# Antibody Fv variants against a cyclic nucleotide-binding domain-containing protein

Target, from Actinomadura napierensis: MAPVPGFWASLTSIEQAAFLAAAHEVEYQLSEVLWREGDPADDLLVIRSGAVRICVDRDGGERIVAFRGPGDIIGERAALLLRRRSATVVAVDTVRALRMSTQEFAAYLTEHTR

Starting Fv, with heavy (HC) and light (LC) chains each numbered sequentially: VH: EVQLVQSGAEVKKPGASVKVSCKASGYTFTIYDMYWVRQAPGQGLEWIGEIDPENGDTNFNEKFKSRATLTVDTSTSTAYLELSSLRSEDTAVYYCAREGIGDYWGQGTLVTVSS VL: DIQMTQSPSSLSASVGDRVTITCKASQNINSFLAWFQQKPGKAPKGLIRSASFLLSGVPSRFSGSGSGTDFTLTISSLQPEDFATYYCQQIYTDEWTFGQGTKVEIK

Predicted complex (target, then binder):
Amino acid sequence: MAPVPGFWASLTSIEQAAFLAAAHEVEYQLSEVLWREGDPADDLLVIRSGAVRICVDRDGGERIVAFRGPGDIIGERAALLLRRRSATVVAVDTVRALRMSTQEFAAYLTEHTR
Amino acid sequence: EVQLVQSGAEVKKPGASVKVSCKASGYTFTIYDMYWVRQAPGQGLEWIGEIDPENGDTNFNEKFKSRATLTVDTSTSTAYLELSSLRSEDTAVYYCAREGIGDYWGQGTLVTVSS
Amino acid sequence: DIQMTQSPSSLSASVGDRVTITCKASQNINSFLAWFQQKPGKAPKGLIRSASFLLSGVPSRFSGSGSGTDFTLTISSLQPEDFATYYCQQIYTDEWTFGQGTKVEIK
């Protein structure tokens, strides 16, 4: 798996604390679909534990394009731009995550972005 | 406050190119996509294309794809539209706009194409 | 590409009236429709995304509804500052298209 610097690790401890204060904990079970390609987007997740697969529908079948795990942010681009989800996200483990709404994350970025 | 400030009006001859700038301030430039729209005199809005300022990825209206180039300079927080092989029907006000929550527009740049 | 057709092309209404503008897509765009306002001599301003999501700073008298091919912008109580032309736009595909516009005139 090619590493991408994790979103969570890129935050200072102050930024992490602010994120935790604004976010809401959620949990997904193995095989649960978090959202589907084409769905409206109004929130994002930072994964705390577990993993997800990122899939697109290609030629009538599922193509896995990525996996995401602890510390990764998912869905933030579609949420901020108010676009449709570009991919389906499915839990491949028990997933615990931090959820922010689009409005909460936009406010967070205004106060805490570099 | 979020501001998008565009370059000044241009007068061009047919066949020339024009490059319009859009300088962003008041937010982190790479977070939100930038898109371009034009409006010919007395006419409606026409979408030209968009660019992701973080990685440079673009999407275009097929009508413009062969003649339009969208770029960004993240060091100056500036987006650019270049339109080549200008024709009289390209006479329009050209707008940049930020996508997402709190939709923001530049003031517009009049491009006049005349012989 | 996807054609977006607005109705009516123009309308006149009094301050306080409820105004309804429709937008029809030539094919299913789910809920991926935006509404814009443009006042004479000014840049357009985004009002609504995702058919019904009101953008920051837009007055609550504006609302959007619809899905699939038929969409509606409603102004619940028209104000003098709402004199403008309104455009819908589909953002379902990678090639966005605008409707032709609806001019709202205040009597």

All structures and binding effects here are computational predictions, made without experimental measurements.

## CDR-H3, CDR-H1 and CDR-L1

The first variant is HC G100W, and its predicted binding is weaker than that of the parent sequence, the best design so far and at this point the starting Fv. The replacement puts a large indole into CDR-H3 where glycine has no side chain. Neither sequence docks reliably, so contacts cannot explain the difference.

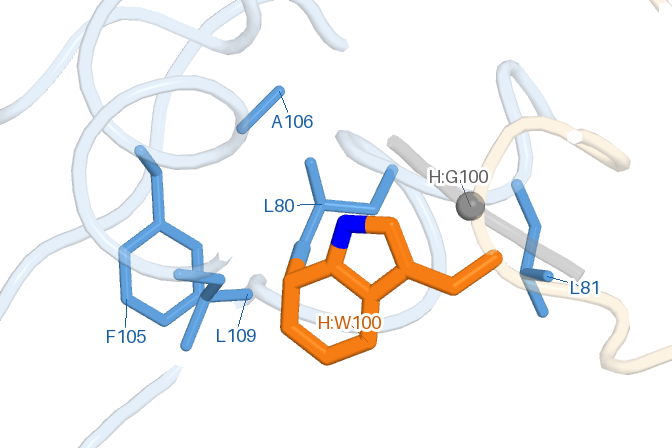
HC G100W near target L80, L81, F105, A106 and L109, with the earlier binder overlaid on the new pose (old side chain gray, new orange, target residues blue). In every panel, a dashed line is a polar contact in that particular model; the text goes by what most predictions agree on, which may be fewer bonds.

The HC Y32H variant's affinity is estimated to be lower than that of the parent sequence. Histidine gives this CDR-H1 position a smaller, more polar ring. Lost nonpolar surface is one possible cause, but the binding mode is uncertain with either residue.

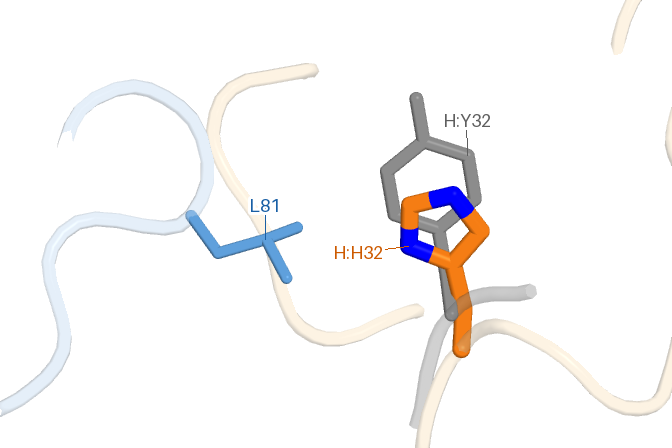
HC Y32H near target L81, with the earlier binder overlaid on the new pose.

By the model's reckoning, LC F32Y is a weaker binder than the parent sequence. The replacement adds only a hydroxyl to a CDR-L1 ring. With no dependable placement on the target before or after, the loss cannot be traced to a contact.

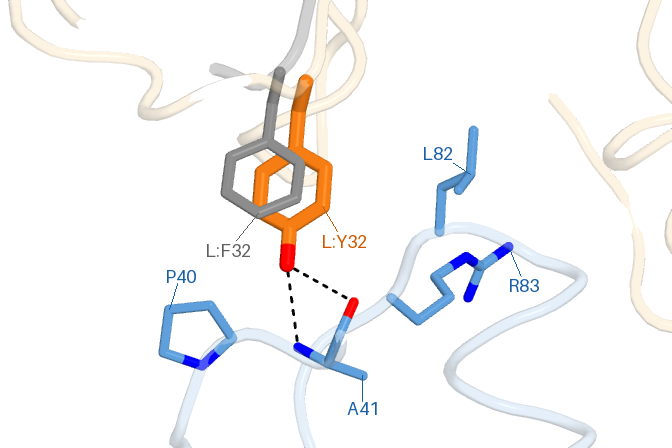
LC F32Y near target P40, A41, L82 and R83, with the earlier binder overlaid on the new pose.

HC G100H is predicted to bind less avidly than the parent sequence. The docking again stays unresolved. Histidine and tryptophan differ in size and polarity, so their shared result suggests that this part of CDR-H3 needs the small size or backbone freedom of glycine.

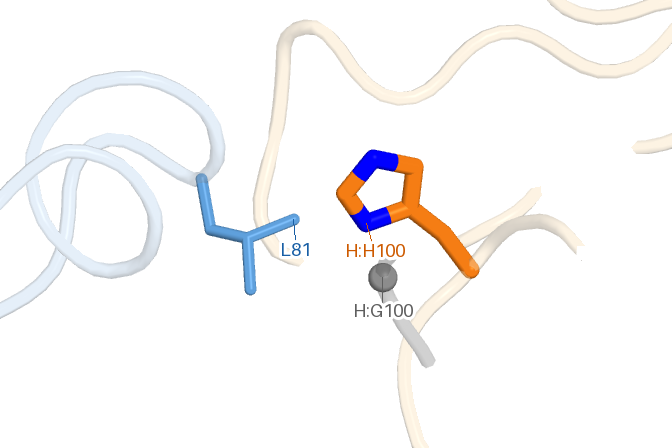
HC G100H near target L81, with the earlier binder overlaid on the new pose.

The expected effect of HC I31F on affinity is detrimental. A branched aliphatic side chain in CDR-H1 becomes a larger aromatic one, yet no convincing complex emerges and the cause is unknown. The starting Fv remains the parent sequence.

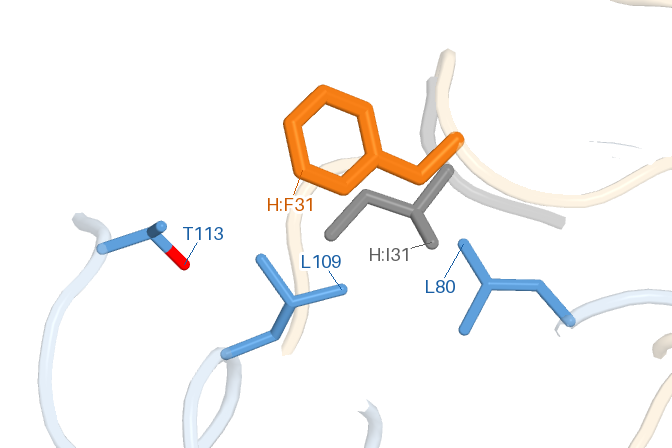
HC I31F near target L80, L109 and T113.

Applied to the parent sequence, HC E99S is predicted to favor binding. The Fv now adopts a credible pose, in which S99, at the base of CDR-H3, lightly brushes target L81 and R83. Such slight contact is unlikely to supply the gain itself. More plausibly, the long, charged glutamate is costly to bury beside a leucine, even with an arginine nearby, and a small neutral residue lets the surrounding loops settle. HC E99S is carried forward.

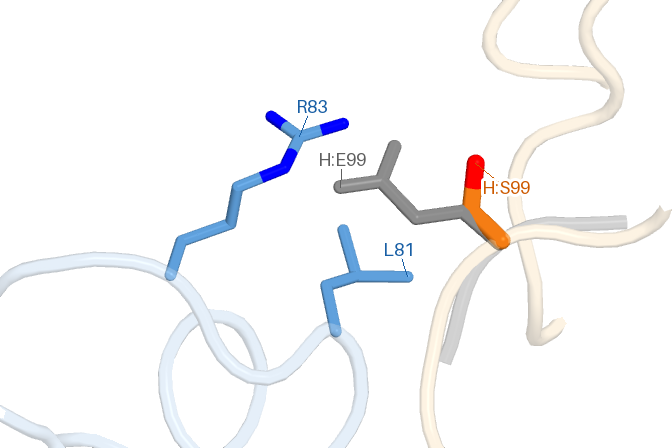
HC E99S beside target L81 and R83.

## Around the target's P40 and L80–R84

LC F32Y is assessed again, now alongside HC S99, and its predicted binding is far weaker than that of the parent sequence. LC F32 rests against target P40, R83 and R84, whereas the tyrosine variant has no reliable binding mode. A phenyl ring suits the proline ring and the long arginine side chains. The added hydroxyl may crowd this site or be buried without a partner, which would also fit its earlier result.

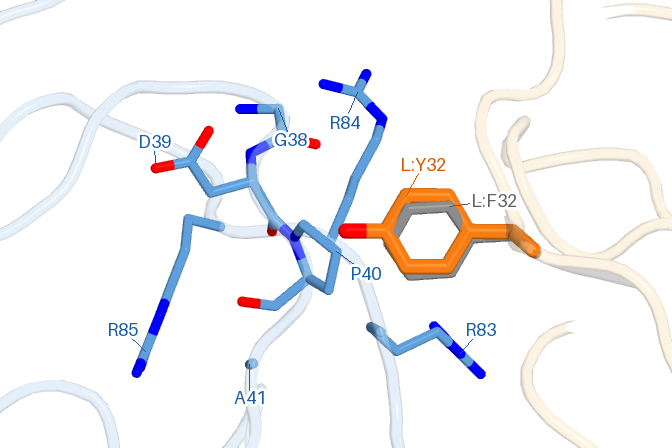
LC F32Y overlaid on the earlier design's pose, among target G38, D39, P40, A41, R83, R84 and R85.

The HC I101W variant's affinity is estimated to be much lower than that of the parent sequence. I101, in CDR-H3, forms a main-chain hydrogen bond with the backbone of target L80 and packs against T102 and Q103. With tryptophan, the complex is no longer well defined. A backbone bond requires close approach, and the indole is probably too bulky to allow it.

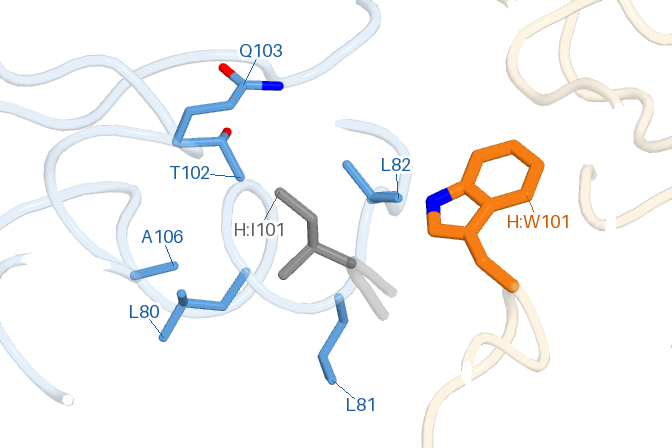
HC I101W overlaid on the earlier design's pose, among target L80, L81, L82, T102, Q103 and A106.

By the model's reckoning, HC G100Q is a far weaker binder than the parent sequence. G100 just grazes target L80, L81 and L82, and with glutamine the Fv loses its defined placement. A flexible polar side chain thus joins the two aromatic ones in faring worse than glycine. The likely reason is that the loop lies too close to the leucines to admit them, or needs a conformation that glycine adopts most easily.

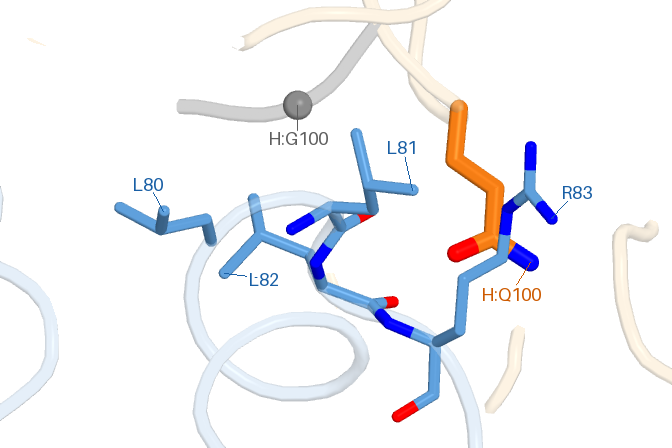
HC G100Q overlaid on the earlier design's pose, beside target L80, L81, L82 and R83.

LC N30S is predicted to bind about as well as the parent sequence. N30, in CDR-L1, hydrogen-bonds to the backbone of target G38, while the shorter serine gives up that bond and only skims P40. Elsewhere, HC I101 gains packing against target A106. Either the changes offset each other or the hydrogen bond contributes little. The parent sequence keeps N30.

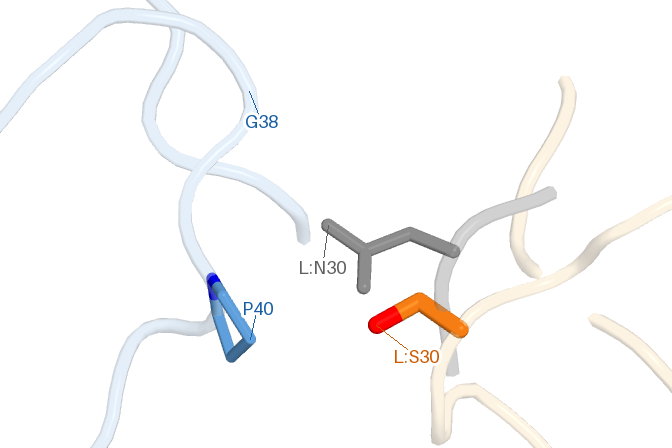
LC N30S near target G38 and P40.

## CDR-L2, CDR-H1 and the LC framework

The expected effect of LC F53L on affinity is beneficial. F53, in CDR-L2, makes only marginal contact with target Q103, and leucine makes no persistent contact at all. HC I101, however, gains packing against target L82. The benefit therefore appears indirect: removing a peripheral ring may let CDR-H3 seat better against the hydrophobic patch. LC F53L joins HC E99S in the parent sequence.

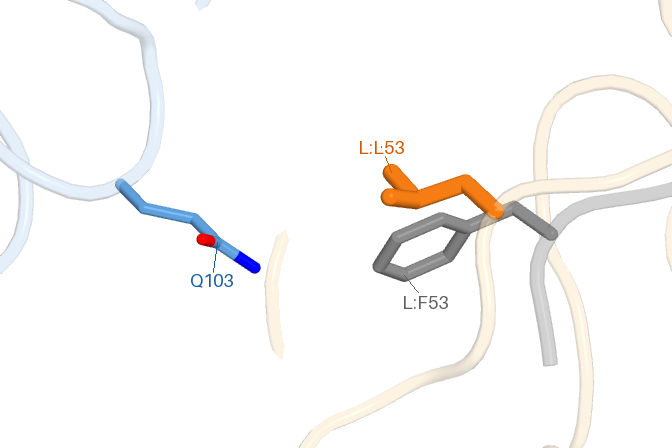
LC F53L near target Q103.

Applied to the parent sequence, HC D33G is predicted to disfavor binding. D33, in CDR-H1, forms a salt bridge with target R77, whereas glycine retains only a faint contact with L81. New packing between LC I91 and target L82 evidently does not compensate. Set beside HC E99S, this suggests that an acidic residue is valuable where it can pair directly with an arginine. D33 is retained.

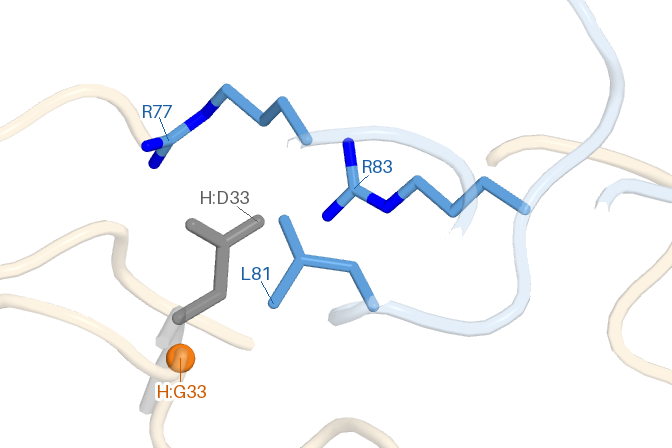
HC D33G near target R77, L81 and R83.

For the LC R49K variant, predicted binding is stronger than that of the parent sequence. This framework position, just before CDR-L2, packs against target L82 with either residue, so the contacts do not explain the gain. Lysine keeps the positive charge and a hydrocarbon stem suited to leucine, and its smaller head group may be easier to accommodate. The replacement is carried forward.

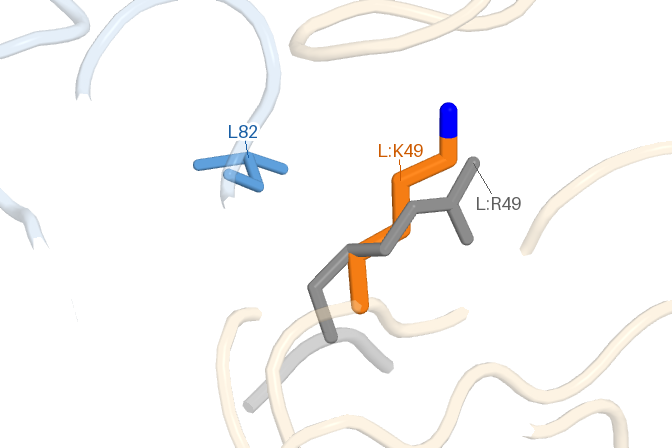
LC R49K beside target L82.

## CDR-L1 and the target's G38–P40 loop

The LC F32M variant's affinity is estimated to be lower than that of the parent sequence. Methionine still lies against target R83 and R84 but loses the packing that phenylalanine makes with P40. A flexible chain apparently cannot span the site as a flat ring does. Together with the tyrosine results, this points to a need for both the shape and the nonpolar edge of phenylalanine, which is kept.

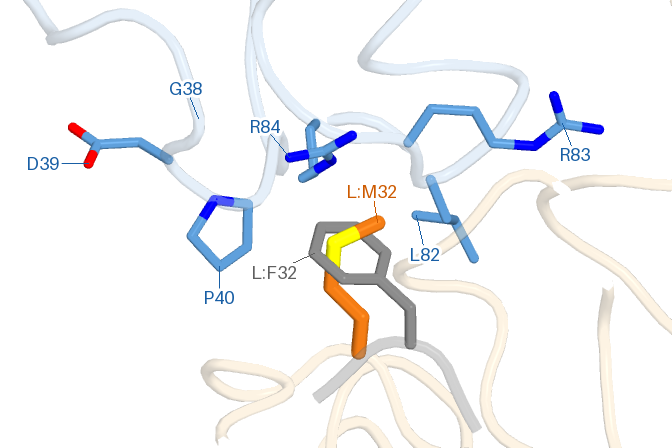
LC F32M among target G38, D39, P40, L82, R83 and R84.

By the model's reckoning, LC N30S, now combined with LC L53 and K49, is a stronger binder than the parent sequence. In this background N30 packs against target P40 and no longer shows the hydrogen bond to G38. Serine touches P40 only lightly, so added contact does not account for the gain. One reading is that, with no hydrogen bond left to lose, a smaller residue is an easier fit at this edge. The replacement is adopted, and shows that a change that is neutral in one background can help in another.

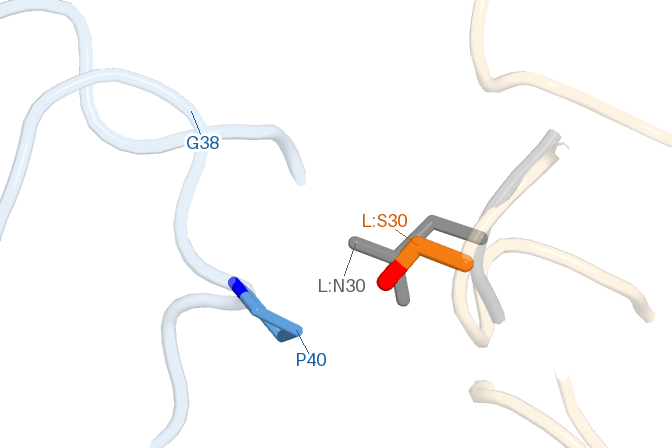
LC N30S beside target G38 and P40.

## The complete interface

The best design carries HC E99S and LC N30S/R49K/F53L. It is predicted to bind far better than the starting Fv, although confidence in its modelled interface is only moderate.

Its sequence is: VH: EVQLVQSGAEVKKPGASVKVSCKASGYTFTIYDMYWVRQAPGQGLEWIGEIDPENGDTNFNEKFKSRATLTVDTSTSTAYLELSSLRSEDTAVYYCARSGIGDYWGQGTLVTVSS VL: DIQMTQSPSSLSASVGDRVTITCKASQNISSFLAWFQQKPGKAPKGLIKSASLLLSGVPSRFSGSGSGTDFTLTISSLQPEDFATYYCQQIYTDEWTFGQGTKVEIK

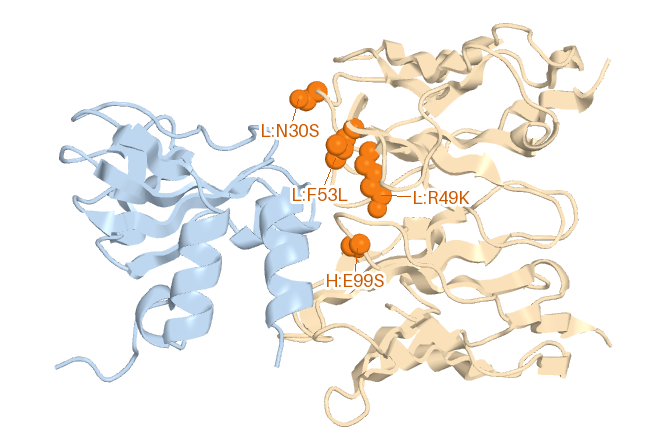
The final complex, with the target in pale blue, the Fv in pale orange and side chains that differ from the start as orange spheres.

The predictions favor a binder that covers the target's L80–L82 patch and pairs acidic residues with the flanking arginines. HC I101 bonds to the backbone of target L80 and packs against L80, L82, T102 and Q103, a site that appears to suit a medium-sized aliphatic residue. HC Y32 covers target L80 and L81, and LC K49 lies against L82. HC D33 forms salt bridges with target R77 and R83, joined by HC D52 at R77 and HC E50 at R83.

Aromatic LC residues complete the interface. F32 spans target P40, R83 and R84, W96 packs against R83, and Y92 rests on R84 while hydrogen-bonding to it through the backbone. The roles of HC E50, HC D52, LC Y92 and LC W96 rest on modelled contacts alone, since none is varied.

Elsewhere the predictions favor modest size: glycine at HC 100, serine at HC 99 and LC 30, leucine over phenylalanine at LC 53, and lysine over arginine at LC 49. They disfavor glutamate at HC 99, added bulk at HC 100 or 101, loss of the acid at HC 33, and either a hydroxylated ring or a flexible chain at LC 32.